# Fitting a two-helix minibinder to Azospirillum OmpA

An arginine juts from the middle of a helix on the outer membrane protein OmpA from an unclassified Azospirillum. It offers a binder both a charged tip to pair with and a hydrocarbon stem to lean on. Around it lie more arginines, small alanines and loops bearing aromatic rings.

The target sequence: MISFKRALICAGLFGWLAVGMAGANDGKLSKEEIRRRLAEQGEACKLPNPPPDVHCRGMGVDIGVSSPPVVNERLRVELQITFDYNSDVLTAEAKRVLDELGEILASESFKQSRFEIAGHTDAKGTDDYNRRLSKRRATAARAYLVEKFSIPANRLEVQGYGANRLAKPTDPLDGANRRVEIFNVGQVM

The starting binder: DEETKEKYNDYLQEYKFDEGLQEIFKNLKKSGKFDEELEKDYEENLEDMKELKEILKKYAEKLKKQ

Structure prediction before any mutation:
Amino acid sequence: MISFKRALICAGLFGWLAVGMAGANDGKLSKEEIRRRLAEQGEACKLPNPPPDVHCRGMGVDIGVSSPPVVNERLRVELQITFDYNSDVLTAEAKRVLDELGEILASESFKQSRFEIAGHTDAKGTDDYNRRLSKRRATAARAYLVEKFSIPANRLEVQGYGANRLAKPTDPLDGANRRVEIFNVGQVM
Amino acid sequence: DEETKEKYNDYLQEYKFDEGLQEIFKNLKKSGKFDEELEKDYEENLEDMKELKEILKKYAEKLKKQ
């Protein structure tokens, strides 16, 4: 009975012709794709009933929630921001990524938008420590954007979510878990 | 022991990160881009550095006793 069904699975049909779609593509987002996703998030937040998988200001989470928001994976904006522990807190690569983001956030299209910068860590350390660490990393990104692009700090909320949403759950200590997410949470009133 | 040494080095790296962040805040103060929200961030960073310093002292003492 069970063996017969397993044999049918082993005879596997030819759905592989549809396999290999872009859904397995985990490459870096282009500046254009970042702009598109942030714009779409902002438009969704204008709806009377925003989708539950879009993070908007005023969804009962304005007071610094302890849990990461539900995220539409198609609209997710995650940036690998690497940090230097020497005299410069941000690496040259991290500054290049933040420069692209800063140009988008400072543009006329986003002049009225508010954003959340959400920091994440790997699973090393306690929850309380990781929340503070992830917030410090989000704070460094915010400070850079304010310094270089003169974006008003009150347009950039920072949150630290620690290790409560790993990018690689099967490898909790991997450096890819140390990242920053960006949300367009709607417009300034 | 090796676990204690690893944790000491990890906390030391986080302390060095916070020192670098202090430098960014100093530059923002010089440029006149330092508002009330950034002041909160600066104060929180100082508190984190104090905590990390105490943790580092604790681990350094453990390493001496080994």

That arginine is the target's R136. The binder has 66 residues, so higher numbers always belong to the target. Its first helix lays F17 and L21 against the site, while its second presents acidic side chains to R132, K135, R136 and R142. All structures and binding effects here come from calculation rather than experiment.

Each mutant is made from, and compared with, the current lead, which at first is the starting binder.

## The Y85 loop and the charged flank

The first mutant combines Q to R at position 13, E to K at 44 and E to Y at 51. Predicted affinity decreases. Q13 rests on the target's Y85, while E44 and E51 form salt bridges with K135 and R132. The mutant has no reliable pose, but removing acids and adding bases plausibly clashes with so positive a surface.

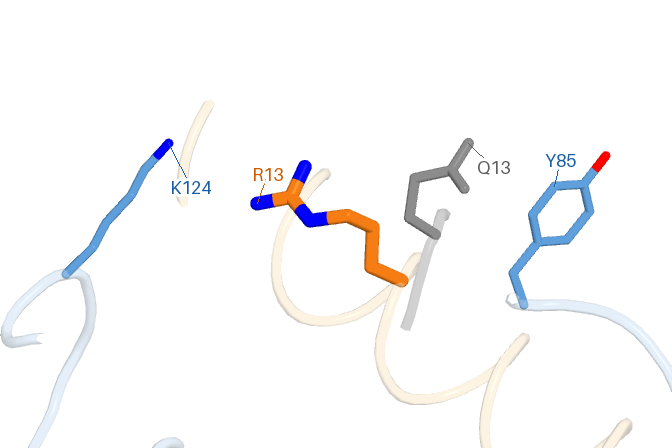
Q to R at position 13 near target Y85 and K124, with the old side chain gray, the new one orange and target residues blue. Dashes in these pictures mark polar contacts in a single prediction; a bond that most other predictions lack is treated as absent in the text.

Pairing Q to W at position 13 with D to F at 35 is also expected to hurt. Aromatic rings replace the glutamine on Y85 and a loop aspartate that grazes A153. The model cannot place this binder with confidence, so the cause stays open.

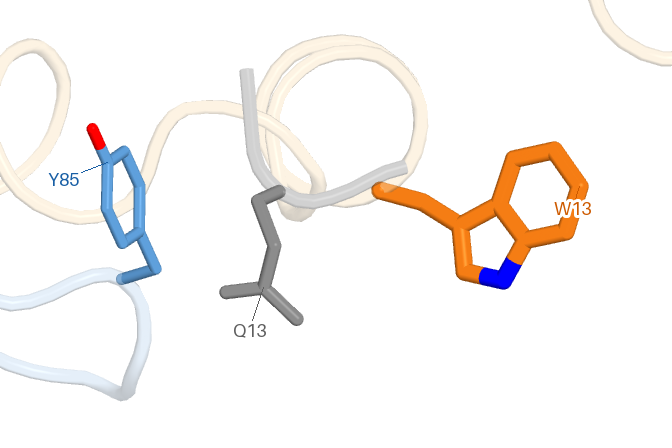
Q to W at position 13 beside target Y85, overlaid on the lead's pose.

With G to F at position 20, predicted affinity is essentially unchanged. Glycine only brushes V89, whereas the ring reaches F83, L90 and Y144. Binder F17, I24 and N27 also gain contacts, but Q13 and K16 let go of Y85, which may cancel the benefit. The lead keeps G20.

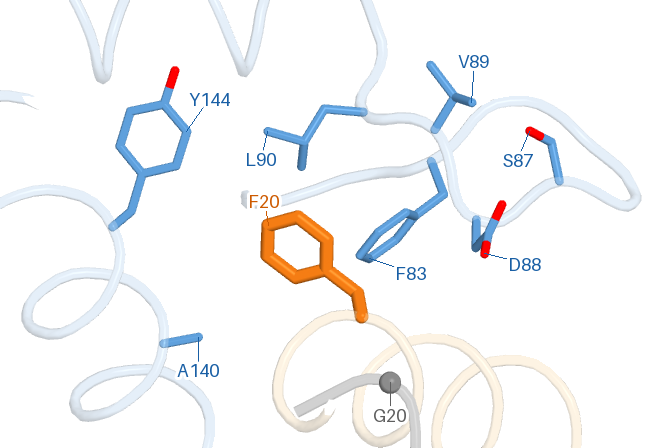
G to F at position 20 among target F83, V89, L90 and Y144.

## Around A153 and along the second helix

Changing E to V at position 37 is expected to help. The glutamate scarcely meets R142 and A153, while valine settles against A153 and N154. A compact nonpolar group probably suits alanine's methyl better than a flexible, charged one does. This mutant becomes the current lead.

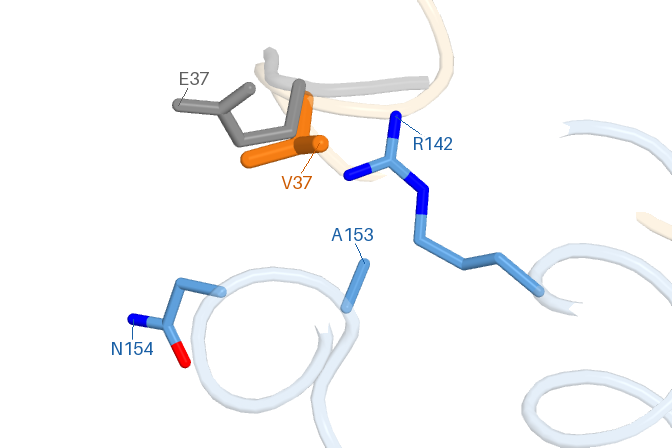
E to V at position 37, with target R142, A153 and N154.

E to Q at position 47 makes no real difference to predicted affinity. Neither side chain keeps a lasting contact with the target, and the lead retains E47.

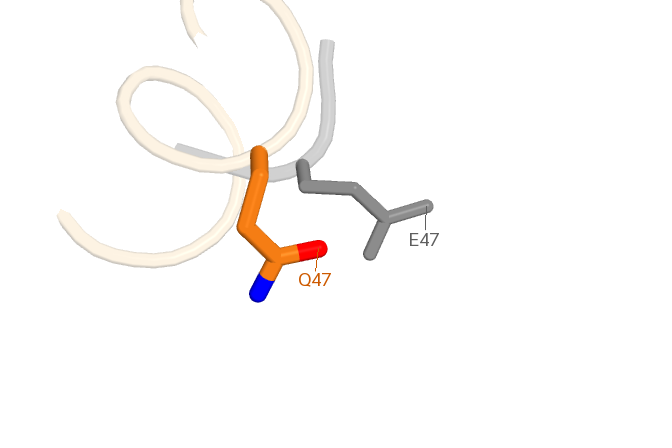
E to Q at position 47, with no target residue near enough to draw.

The next mutant carries K to L at position 16, G to D at 20 and V to R at 37. Predicted affinity decreases sharply, and no dependable pose emerges. In the lead, these positions meet Y85, the edge of V89, and the A153–N154 patch. Charges beside nonpolar V89 and A153 could both be costly.

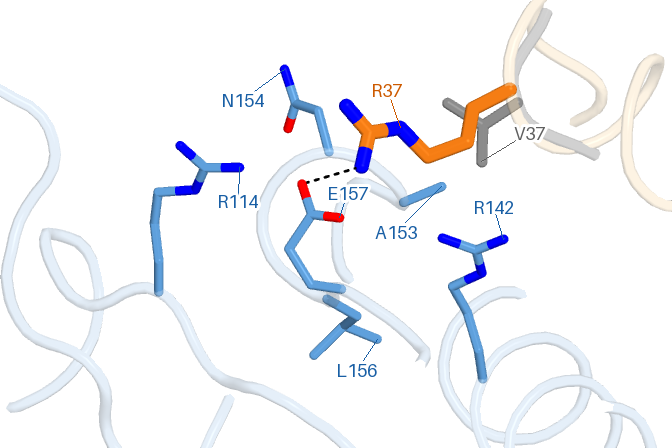
V to R at position 37, with target residues including R142, A153 and N154.

I to M at position 24, V to I at 37 and L to T at 38 are together expected to hurt badly. The original side chains cover V89, A153 and N154. The edits look mild, though threonine brings a hydroxyl to a nonpolar contact. Without a trustworthy pose, none can be singled out.

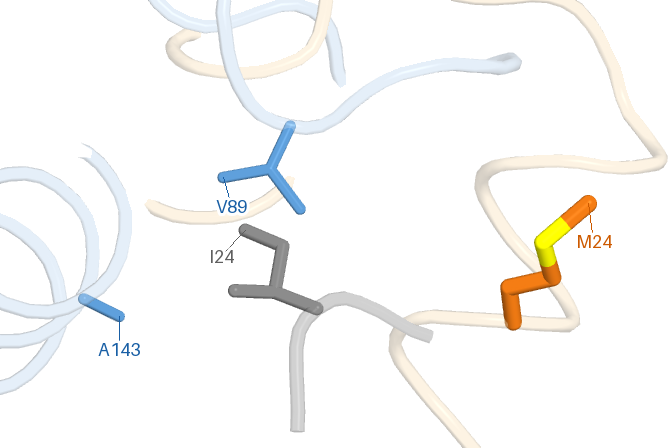
I to M at position 24 near target V89 and A143, overlaid on the lead's pose.

Another mutant joins Q to R at position 13, K to N at 33 and D to N at 41. Predicted affinity falls steeply, again with no settled pose. In the lead, Q13 touches Y85, K33 hydrogen-bonds to S150 and the backbone of E147, and D41 lies on T139 while pairing with R142. Asparagine lacks both lysine's reach and aspartate's charge, which may explain the drop.

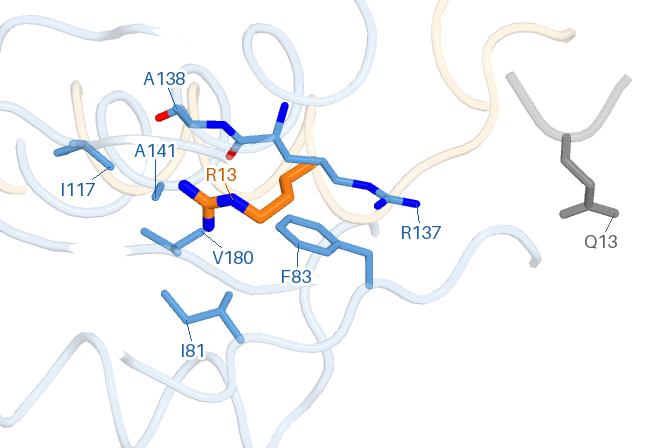
Q to R at position 13, overlaid on the lead's pose, with target residues including I81, F83 and R137.

## R136 and its neighbors

With D to L at position 18 and L to I at 38, predicted affinity increases. L18 gives up aspartate's salt bridge to R136 but still lies against that arginine, and I38 keeps the contact with A153. Binder F25 gains T139, while E14 and D48 each lose an interaction with R136. Nonpolar cover may suit the arginine's stem, though the two edits cannot be separated. Both enter the current lead.

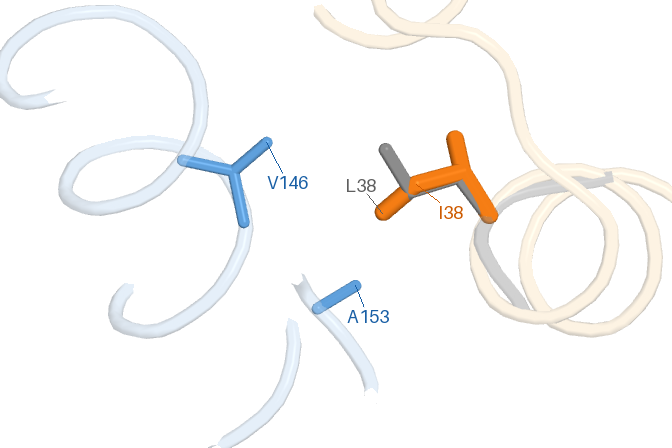
L to I at position 38, beside target V146 and A153.

Combining E to Q at position 14, F to Y at 17 and E to G at 51 is expected to hurt. Q14 leaves L133 and the R137 salt bridge for Y129, Y17 loses Y85 and R137, and G51 cannot pair with R132. Binder D10 and Y11 also lose their hold on K124 and Y129, and a new hydrogen bond from S31 to E147 apparently falls short of compensating.

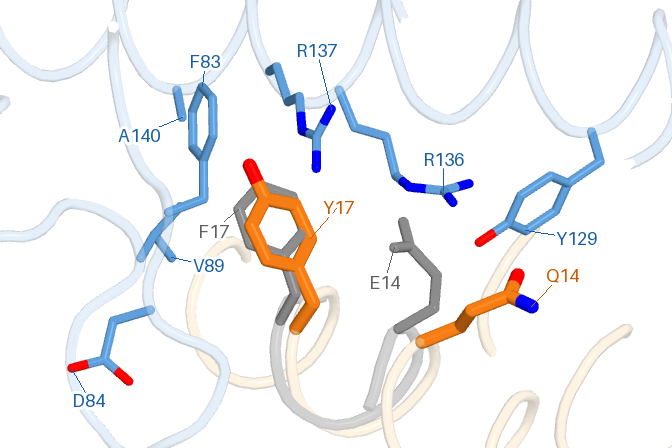
F to Y at position 17 and E to Q at 14, with target F83, V89, Y129, R136 and R137.

On its own, F to Y at position 17 decreases predicted affinity. Phenylalanine nestles among F83, Y85, V89, R136 and R137. Tyrosine keeps part of that pocket but loses Y85 and R136. Its hydroxyl probably fits poorly among the rings and hydrocarbon stems, shifting the side chain.

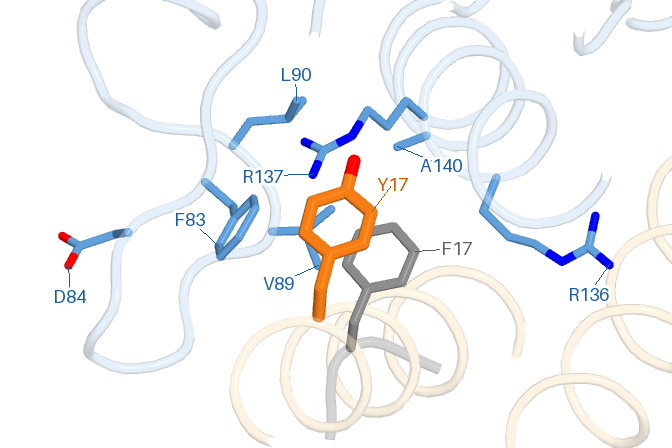
F to Y at position 17, surrounded by target F83, V89, R136, R137 and A140.

## The Y129 end and the V89 edge

E to L at position 14, L to V at 52 and K to N at 65 are jointly expected to help. L14 trades the R137 salt bridge for a snug fit against Y129, R132 and L133. Nearby, binder K7 and Y11 engage T126, and D10 meets Y129. V52 only skims R132 and N65 stays clear of the target, so leucine's packing is the likeliest cause, though it is not tested alone. The current lead takes all three.

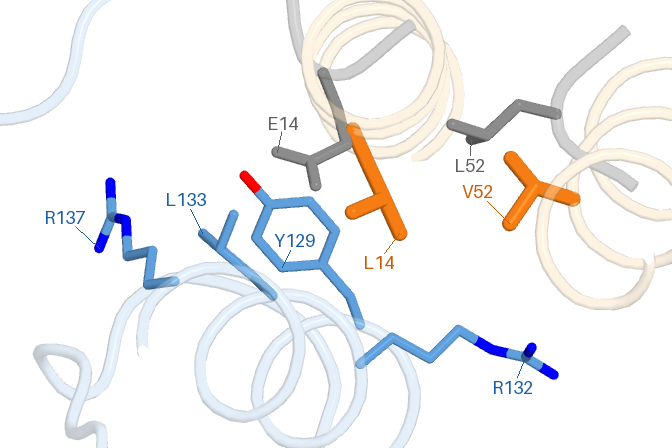
E to L at position 14 and L to V at 52, with target Y129, R132, L133 and R137.

For L to H at position 14, L to I at 28 and I to D at 38, predicted affinity decreases greatly. No convincing pose remains. The edits disturb nonpolar contacts along the whole site: L14 around L133, L28 on A143 and E147, and I38 on A153. Polar histidine and charged aspartate are plausible culprits.

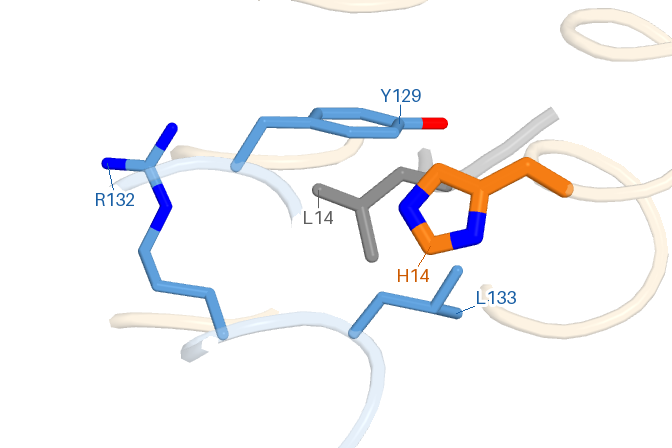
L to H at position 14, facing target Y129, R132 and L133.

Switching K to F at position 16 leaves predicted affinity about level. The ring lies on Y85, which lysine hardly reaches, but this peripheral contact seems to add little. K16 stays.

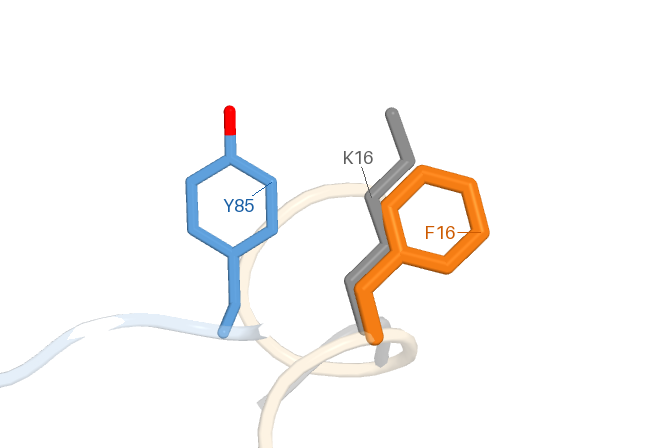
K to F at position 16, next to target Y85.

Predicted affinity increases with T to L at position 4, K to E at 7 and I to A at 24. Position 4 remains off the interface, and E7 touches T126 as lysine does. A24 gives up V89, while binder L28 gains V146. A smaller residue may let the helix settle, or the added negative charge may suit the basic site, but the contacts do not decide it. This becomes the current lead.

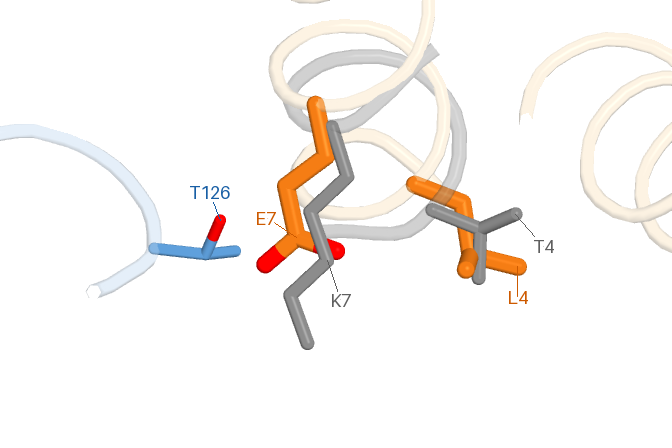
K to E at position 7 and T to L at 4, with target T126.

## Both ends of the site

A mutant with D to G at position 10 and V to I at 37 is expected to hurt. I37 retains A153 and N154, and binder E44 gains a salt bridge to R136, but G10 nearly loses Y129. That loss, along with glycine's tendency to loosen helices, could account for the result.

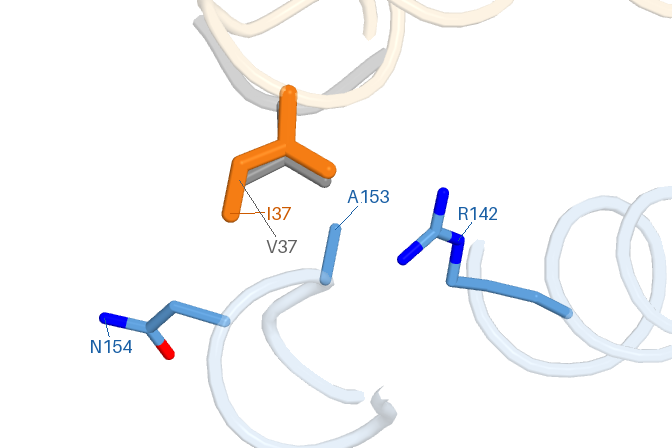
V to I at position 37, near target R142, A153 and N154.

With L to M at position 28 and V to L at 37, predicted affinity goes down. M28 keeps A143, V146 and E147, but L37 loses N154. Binder I38 picks up V146, while K33 slips off it and F25 leaves T139. The longer side chains may unsettle the fit.

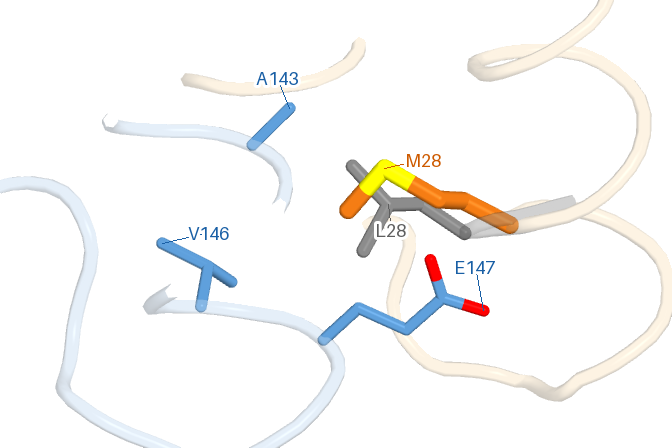
L to M at position 28, against target A143, V146 and E147.

E to F at position 6 plus G to A at 20 is expected to hurt. Position 6 has no stable target contact either way. A20 lightly brushes Y85, N86, S87 and V89, and binder L28 loses V146. Simple crowding is a doubtful explanation, since phenylalanine is tolerated at 20 in an earlier background.

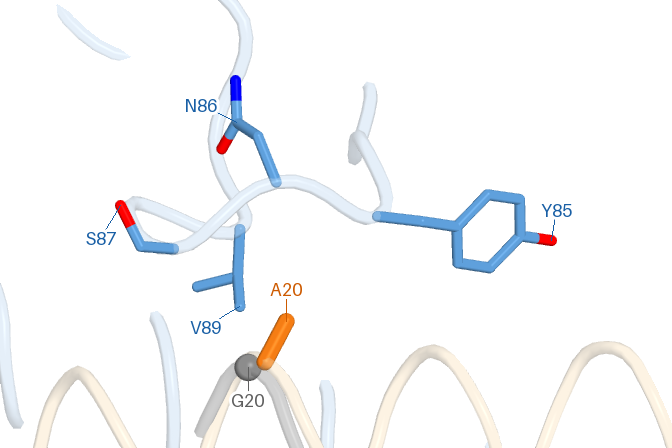
G to A at position 20, beside target Y85, N86, S87 and V89.

## What this surface wants

The best design is the lead carrying L4, E7, L14, L18, A24, V37, I38, V52 and N65. Its predicted affinity is far above that of the start, and its interface is modelled with confidence.

Its sequence: DEELKEEYNDYLQLYKFLEGLQEAFKNLKKSGKFDEVIEKDYEENLEDMKEVKEILKKYAEKLKNQ

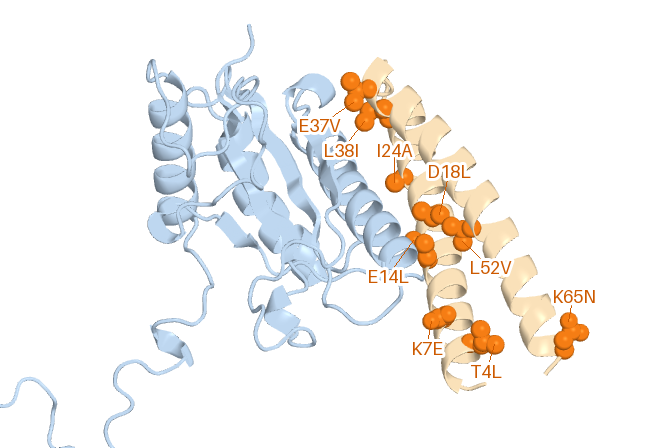
The final complex, with the target pale blue, the binder pale orange and side chains that differ from the start as orange spheres.

The predictions favor a nonpolar stripe along the binder's first helix. Phenylalanine at 17 fills the pocket between F83, V89 and the stems of R136 and R137. Leucines at 14, 18, 21 and 28 follow the target helix from Y129 to E147, supported by F25 on T139. At the A153 end, they favor compact valine at 37, backed by isoleucine at 38.

Polar contacts frame that stripe in the model. Y11 hydrogen-bonds around T126 and D128, and S31 and K33 hold the E147 end. Acids at 41, 48 and 51 pair with R142, R136 and R132.

The clearest thing the predictions discourage is tyrosine at 17. Evidence from combined edits also argues against stripping acids from the arginine-facing flank, placing polar groups at 14 or 38, and enlarging 37. Extra rings at 16 or 20 add contacts without a predicted gain in affinity.